# Mutations in a minibinder against a HicB family antitoxin

The target is a type II toxin-antitoxin system HicB family antitoxin from Bacillota.

Target sequence: MKTLNDYMKMAYRMEIVEDKEEGGYVVSYPDLPGCITCGETIEAAVANAVDAKKAWIEAALEEEIEIHEPDNLEEDSGPFKLRIPRSLHR

Starting binder sequence: MSKRAKRERIRILREELEEVPNASDELREMLEDIISKIETASDKEIYRLIFKFLRKIEEHEEEQRKKNQ

Modelled complex:
């Protein structure tokens, strides 16, 4: 059984996207659905994202929501196939 | 949570409810509860309420699918 601290140590990737319309940066965790936040600087957005991850996981543990672990490097042996692009993409 | 993040969270939840066929008064009340608490409750409590809301939506949609079978 994994705890909050165990999940906080796991390497969940962040996606950071600049918001040119309102300014600032939006950060989400692809492997933690709905765990999203923002900040005026990259530094603030990342700090806010770490806080959001903690709150998300705490709530998920309390509500018994499945918490996916980040992609395992050993999982790349699965059925990964490179799709042949259709020639019409040219 | 910043004022902008709270606004976007509420907008997303409203869109989720709009996609629910025959949404019940209970679902609407749960969303209003989240909105009323978003300024004062901890982020953990807000995520907890959101998870409860989404679970109830899934149950409602499954019930609707069974009626259409």
């Amino acid at each position: 059984m994994k705890t909050l601290n165990d999940y906080m140590k796991m390497a969940y990737r962040m996606e950071i996207v600049e918001d040119k319309e309102e300014g600032g940066y939006v950060v989400s965790y692809p492997d933690l659905p709905g765990c999203i936040t923002c900040g005026e600087t990259i530094e603030a957005a990342v700090a806010n994202a770490v806080d959001a991850k903690k709150a998300w996981i705490e709530a998920a543990l309390e509500e018994e929501i499945e918490i996916h672990e980040p992609d395992n490097l050993e999982e790349d042996s699965g059925p990964f196939k490179l799709r042949i692009p259709r020639s019409l993409h040219r | 949570m910043s004022k902008r993040a709270k606004r976007e969270r509420i907008r997303i939840l409203r869109e989720e409810l709009e996609e629910v066929p025959n949404a019940s008064d209970e679902l609407r009340e749960m969303l209003e509860d989240i909105i009323s608490k978003i300024e004062t409750a901890s982020d953990k409590e807000i995520y907890r309420l959101i998870f409860k809301f989404l679970r109830k939506i899934e149950e409602h949609e499954e019930e609707q699918r069974k009626k259409n079978q």

All structures and mutation effects described here are computed by a model, not measured.

## p.Glu58Asp

This mutation shortens Glu58 in binder helix 3, which has no lasting contact with the target. The variant ranks about the same as the starting design and is not kept. Asp58 also stays off the target, so trimming the side chain while keeping its charge probably changes little.

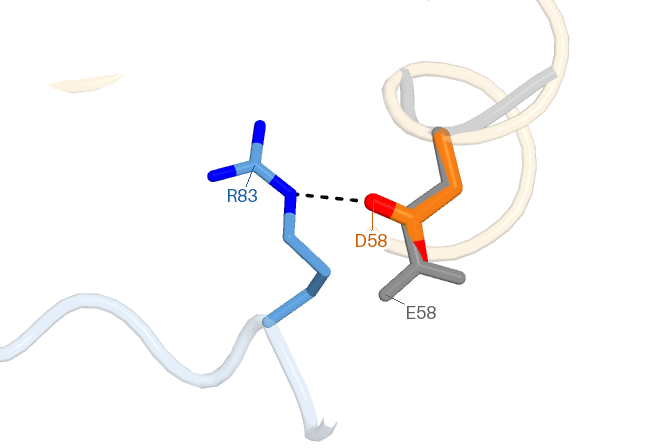
Binder p.Glu58Asp near target Arg83, with the old binder superposed on the new pose, the old side chain in gray, the new one in orange and the target in blue. Here and below, any dashes link polar atoms that lie close in one sampled model; some don't hold up in repeat predictions, and the text doesn't count them.

## p.Lys44Phe

Lys44 in binder helix 3 lies against target Ala55, Glu58 and Ala59 and forms a salt bridge with Glu62. With phenylalanine in its place, predicted binding is essentially unchanged, and lysine stays. The ring rests on target Glu58, Ala59 and Glu62, while binder Arg4 stops packing against target Asp19. The ring's packing may roughly offset the lost salt bridge.

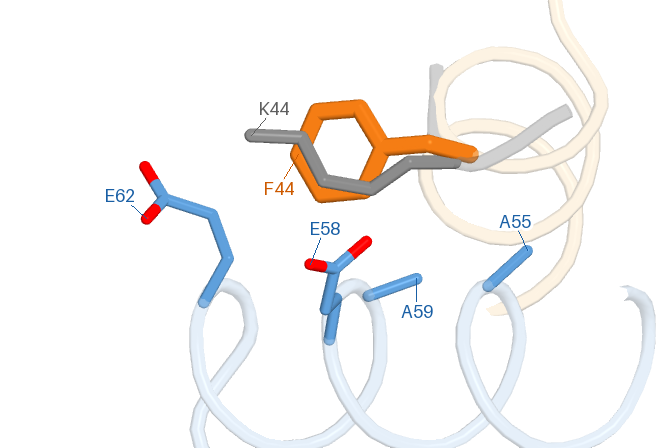
Binder p.Lys44Phe beside target Ala55, Glu58, Ala59 and Glu62.

## p.Tyr47Asn

Asparagine replaces Tyr47, which reaches from binder helix 3 to Ala55 and Trp56 on a target helix. The variant ranks far lower than the starting design and is dropped. The model cannot place it reliably on the target. A small polar amide is probably a poor substitute for an aromatic ring on this nonpolar surface.

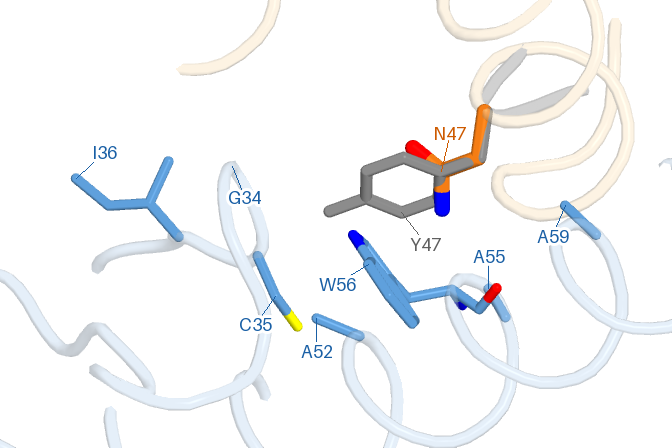
Binder p.Tyr47Asn superposed on the earlier pose, near target Ile36, Ala55 and Trp56.

## p.Phe51Trp

Phe51, one turn further along binder helix 3, sits among target Trp56, Ala59, Ala60 and Ile65. Changing it to tryptophan is predicted to diminish binding greatly, so phenylalanine remains. No dependable arrangement of the complex emerges. Both residues are aromatic, which suggests that this hydrophobic patch is selective for size and shape.

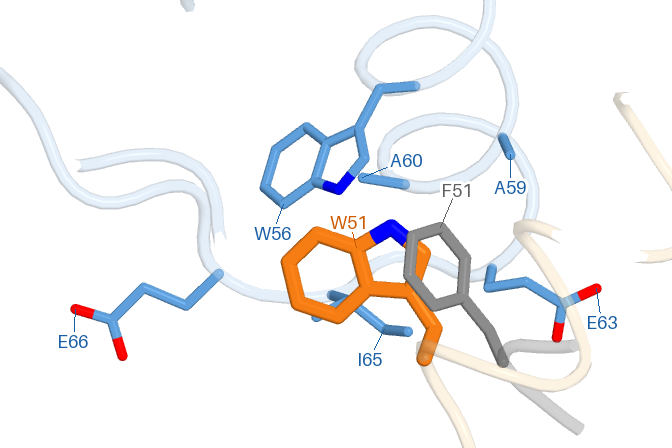
Binder p.Phe51Trp among target Trp56, Ala59, Ala60 and Ile65.

## p.Arg9Gln and p.Arg48Tyr

Arg9 in binder helix 1, hydrogen-bonded to the backbone of target Gly34, becomes glutamine. Arg48 in binder helix 3, which lies against target Glu63 and pairs with its charge, becomes tyrosine. The variant ranks worse than the starting design, and neither mutation is kept.

Gln9 preserves the hydrogen bond, and Tyr48 touches Glu63 without a salt bridge. The binder shifts, and target Glu63 also loses its salt bridge to binder Lys52 and its backbone hydrogen bond to binder Arg55. Weaker pairing with this acid is a plausible cause, although the two mutations are not separated here.

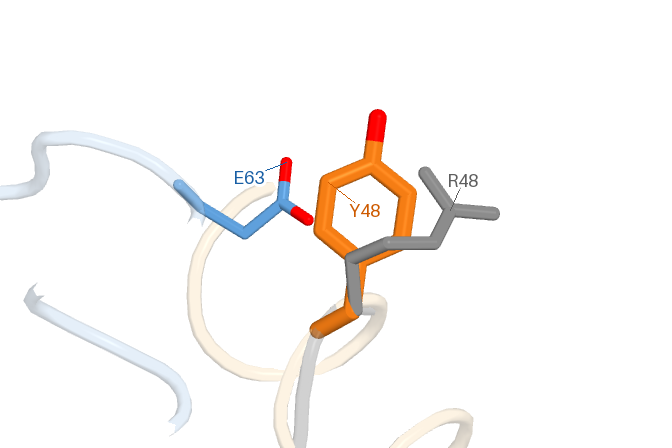
Binder p.Arg48Tyr beside target Glu63, with the old binder superposed on the new pose.

## p.Glu8Asp and p.Ala23Pro

Glu8 in binder helix 1 becomes aspartate, and Ala23 in a binder loop becomes proline. Neither original residue touches the target consistently. This variant is predicted to bind far better and becomes the best design so far, carrying both mutations forward.

The new residues make no stable target contact either, so contacts do not explain the gain. Proline might stiffen the loop, or a shorter acid might be easier to accommodate, but neither mutation can be credited alone.

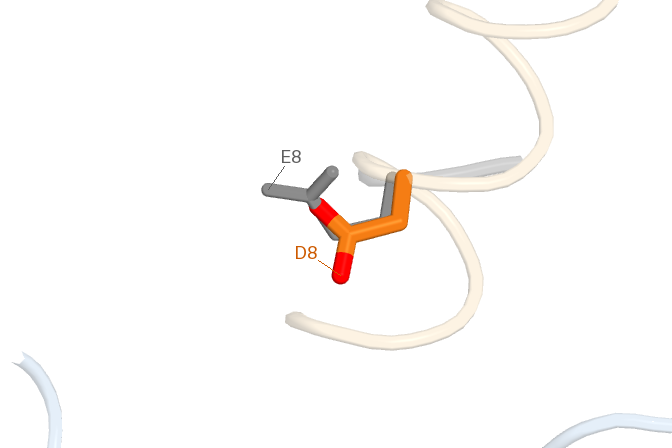
Binder p.Glu8Asp, with no target residue near enough to be shown.

## p.Ile12Tyr

Tyrosine replaces Ile12 in binder helix 1, which has no persistent target contact. The variant ranks far below the best design so far and is set aside.

Tyr12 lies against target Gly34 and Ile36, and binder Arg48 gains contacts with target Ala59 and Glu62. However, binder Arg9 loses its hydrogen bond to Gly34, and binder Lys44 leaves target Ala55. The bulky ring may displace Arg9 from the target backbone.

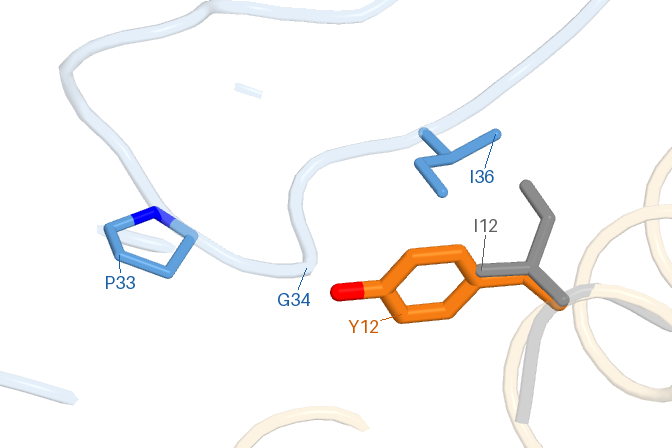
Binder p.Ile12Tyr near target Pro33, Gly34 and Ile36, with the old binder superposed on the new pose.

## p.Ser2Ala and p.Arg7Ser

Ser2, in the binder's N-terminal loop, only grazes target Cys38 and becomes alanine. Arg7 in binder helix 1 forms a salt bridge with target Glu22 and becomes serine. By the model, the result is much less likely to bind, and it is discarded.

Ala2 still only brushes Cys38, and Ser7 has no regular partner. Binder Met1 settles on target Cys38 and Gly39, but binder Arg4 and Arg9 lose their hydrogen bonds to target Gly23 and Gly34, respectively. Losing these bonds and the salt bridge may explain the drop, though neither mutation is tested alone.

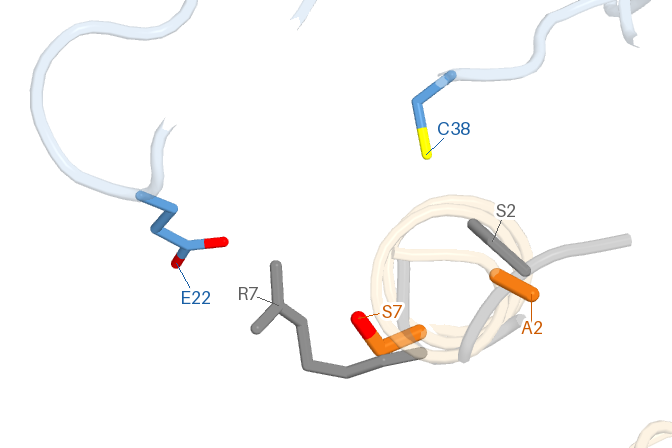
Binder p.Ser2Ala and p.Arg7Ser with target Glu22 and Cys38.

## p.Arg7Met and p.Tyr47Asn

Methionine replaces binder Arg7, the partner of target Glu22, while asparagine replaces binder Tyr47, which covers target Ala55 and Trp56. The pair ranks far worse and is not kept. The model finds no convincing placement for the binder. Since p.Tyr47Asn alone has the same effect on the starting design, it may suffice here, leaving the role of Met7 unknown.

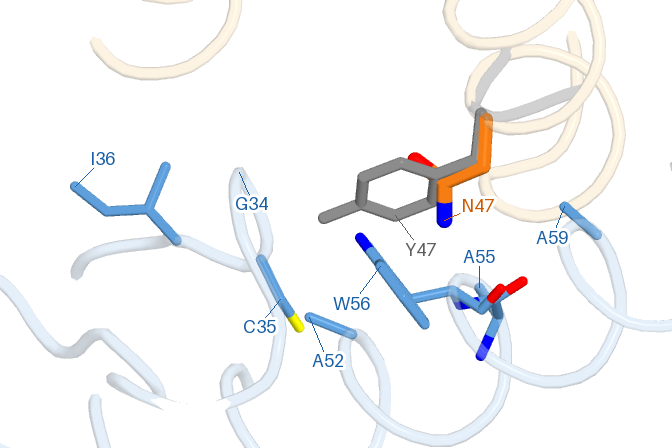
Binder p.Tyr47Asn overlaid on the earlier pose, with target Ala52, Ala55 and Trp56.

## p.Arg48Tyr

Binder Arg48, packed and charge-paired with target Glu63, now changes to tyrosine by itself. Predicted binding falls sharply relative to the best design so far, so arginine stays.

Tyr48 touches target Ala59 and hydrogen-bonds to Glu62, and the binder moves. Its Lys3 and Ala5 reach target Glu22 and Val26, respectively, while its Arg4 loses interactions with target Asp19, Glu22 and Gly23. Both Tyr48 variants shift position, suggesting that the positive charge helps align the binder on the acidic end of the target helix.

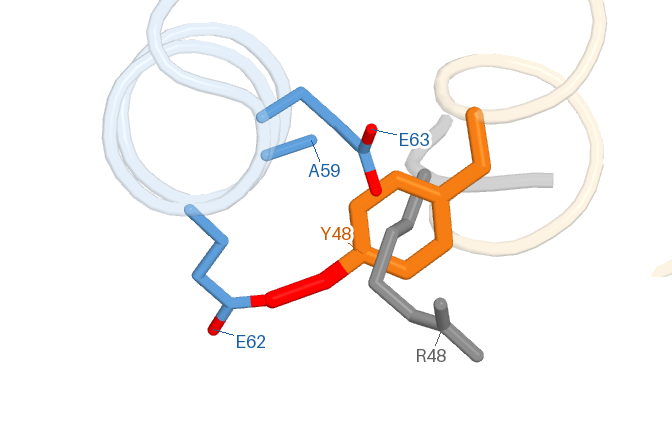
Binder p.Arg48Tyr with target Ala59, Glu62 and Glu63.

## p.Tyr47Val and p.Lys52Asn

Binder Tyr47, resting on target Ala55 and Trp56, becomes valine. Lys52 in the same binder helix, which lies along target Glu63 and forms a salt bridge with it, becomes asparagine. The variant is predicted to bind far worse, and both mutations are dropped.

Its position on the target is too uncertain to assign contacts. Valine is hydrophobic but may be too short to stand in for the ring, and asparagine cannot form a salt bridge. Either loss could contribute.

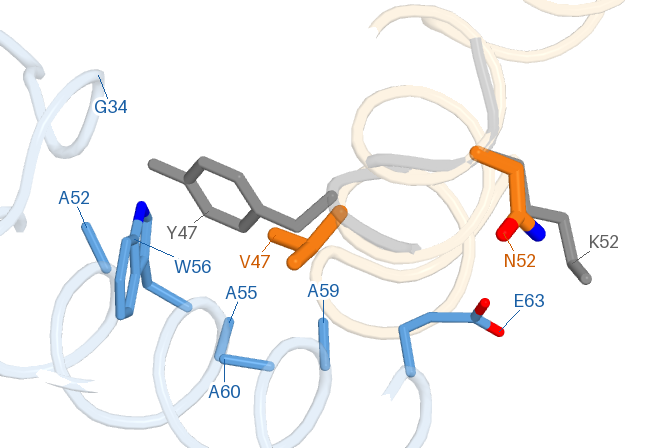
Binder p.Tyr47Val and p.Lys52Asn overlaid on the earlier pose, with target Ala55, Trp56 and Glu63.

## p.Asp8Leu

Asp8 in binder helix 1, which lacks a regular target contact, becomes leucine. The mutation is predicted to boost binding, and this variant takes over as the best design so far.

Leu8 nestles against Val26, Thr37 and Cys38 on the target's strands. Binder Arg4, Ile12 and Arg48 gain packing with target Gly39, Ile36 and Ala59, respectively. In exchange, Arg4 gives up its salt bridge to target Asp19 and its packing with Glu22, and binder Lys44 leaves target Ala55. Leucine probably suits this largely nonpolar patch because it can be buried without the cost of stripping water from a charge.

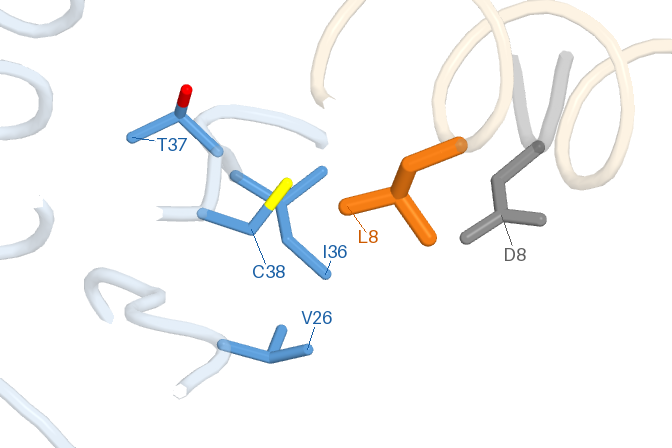
Binder p.Asp8Leu with target Val26, Ile36, Thr37 and Cys38.

## p.Arg4Lys and p.Ile12Tyr

Lysine replaces Arg4 in binder helix 1, which hydrogen-bonds to the backbone of target Glu22 and Gly23 and lies over Cys38 and Gly39. Tyrosine replaces binder Ile12, now touching target Ile36. Together they rank lower than the best design so far and are not retained.

Lys4 keeps the Gly23 and Cys38 contacts and forms a salt bridge with target Asp19. Tyr12 covers target Gly34 and Ile36, and binder Tyr47 reaches target Cys35. Binder Leu8 leaves target Thr37, and binder Arg9 again loses its bond to Gly34, which points toward the tyrosine as a likely cause.

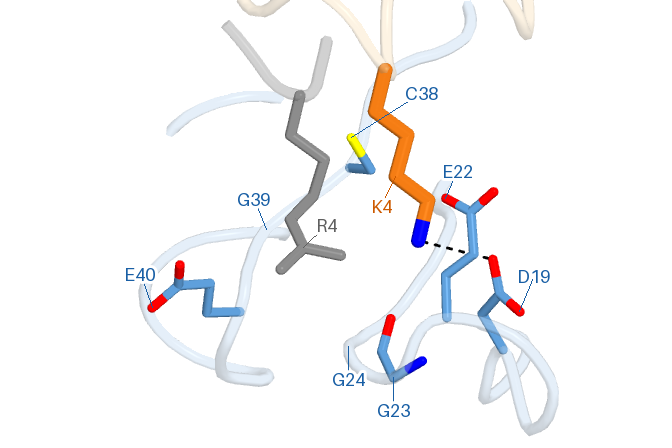
Binder p.Arg4Lys near target Asp19, Glu22, Gly23, Cys38 and Gly39.

## p.Ile12Tyr in the Leu8 design

Binder Ile12, in contact with target Ile36, changes to tyrosine with binder Arg4 left in place. This variant ranks far worse, so isoleucine stays.

Tyr12 lies against target Gly34 and Leu82 and hydrogen-bonds to the Gly34 backbone. Binder Arg9 loses its own bond there, as in all three Tyr12 variants, and Arg4 leaves target Gly39. The ring probably competes with Arg9 for this site. The milder drop in the previous variant suggests that Lys4 partly compensates.

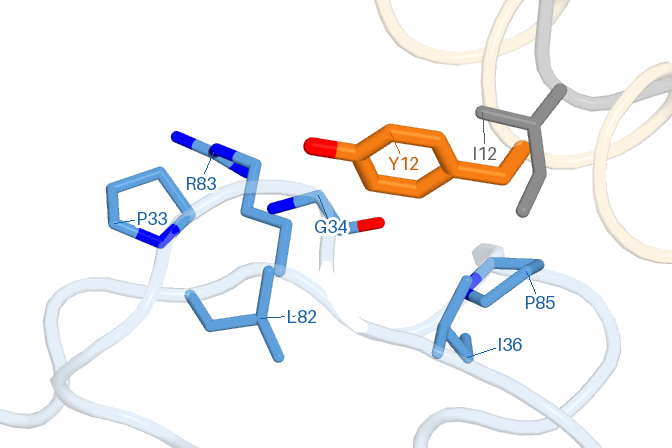
Binder p.Ile12Tyr with target Gly34, Ile36 and Leu82.

## p.Arg9Leu and p.Glu59Ala

Binder Arg9, now hydrogen-bonded to the backbone of both target Gly34 and Ile36, becomes leucine. Glu59 in binder helix 3, with no regular target partner, becomes alanine. The model rates this variant much less likely to bind, and it is set aside.

Neither new residue holds on to the target. Binder Arg55 gains contacts with target Glu63 and Ile65, while binder Arg4 leaves target Gly39. Leucine's side chain cannot donate hydrogen bonds, a plausible cause, though this variant cannot exclude a role for Ala59.

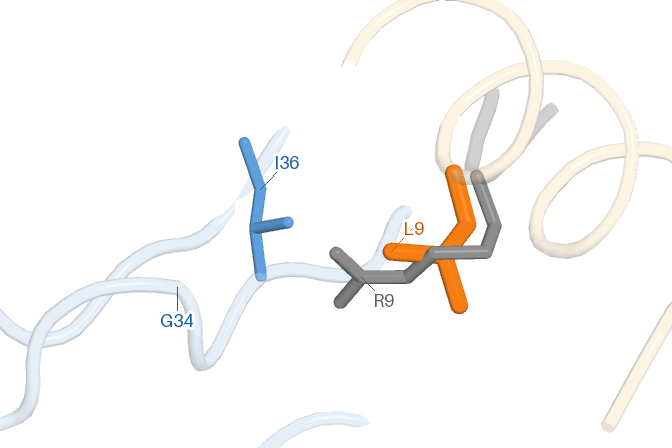
Binder p.Arg9Leu beside target Gly34 and Ile36.

## p.Ile12Val and p.Arg55Lys

Valine replaces binder Ile12, which rests on target Ile36. Lysine replaces Arg55 in binder helix 3, which only skims target Glu63 and Ile65. The pair is predicted to diminish binding greatly and is not kept.

Val12 touches target Ile36, Leu82 and Pro85, while Lys55 has no lasting contact. Binder Arg7 gains packing with target Glu22, and binder Arg11 pairs with target Asp19 and Glu21, but binder Arg48 loses target Ala59 and Glu62. A looser hold by helix 3 may outweigh the gains along helix 1, and the share of each mutation is unknown.

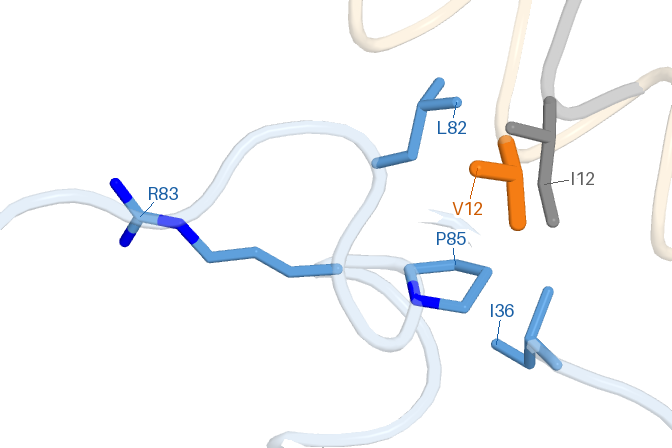
Binder p.Ile12Val with target Ile36, Leu82, Arg83 and Pro85.

## p.Arg9Leu

Binder Arg9, bonded to the backbone of target Gly34 and Ile36, becomes leucine with no other mutation. The variant ranks far lower than the best design so far and is dropped.

Leu9 merely grazes Ile36, and binder Arg48 loses its contacts with target Ala59 and Glu62, including a salt bridge. The large drop thus does not require p.Glu59Ala, and this stretch of target backbone appears to need a hydrogen-bond donor.

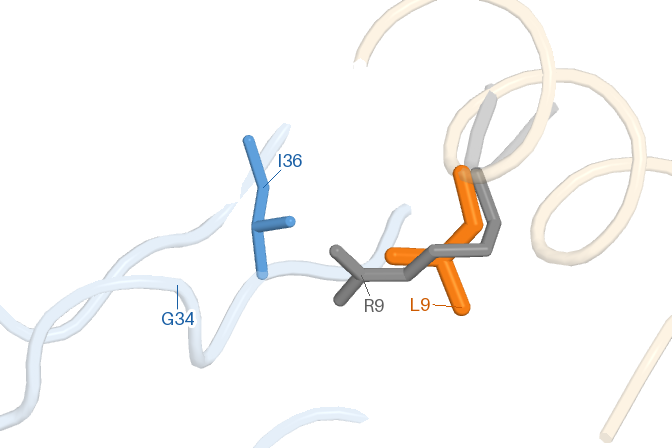
Binder p.Arg9Leu as a single mutation, near target Gly34 and Ile36.

## The final design

The best design overall is the p.Asp8Leu variant, which differs from the start by p.Glu8Leu and p.Ala23Pro. It ranks far better than the starting design, and the model is confident in its interface.

Final binder sequence: MSKRAKRLRIRILREELEEVPNPSDELREMLEDIISKIETASDKEIYRLIFKFLRKIEEHEEEQRKKNQ

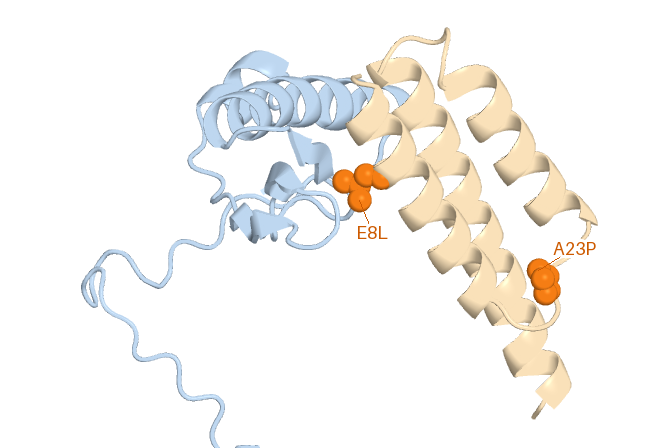
The whole final complex, with the target in pale blue, the binder in pale orange, and binder Leu8 and Pro23 as orange spheres.

## What this target wants from a binder

On binder helix 1, the predictions favor hydrophobic residues against the target's strands, with polar contacts around them. Leu8 covers target Val26, Thr37 and Cys38, and binder Ile12 meets target Ile36. Arginines at binder positions 4 and 9 donate hydrogen bonds to the target backbone, and binder Arg7 pairs with target Glu22. Away from the interface, binder Pro23 is worth retaining, though its own contribution is untested.

On binder helix 3, the predictions favor Tyr47 and Phe51 against the nonpolar surface around target Trp56, with binder Arg48 and Lys52 supplying positive charge near target Glu62 and Glu63. Binder position 44 accepts lysine or phenylalanine about equally.

The model argues against small side chains at binder position 47, tryptophan at 51, leucine at 9, and tyrosine at 12 or 48. Added hydrophobic bulk is favored where it fills an unused nonpolar patch, and is best avoided where it displaces hydrogen bonds to the target backbone.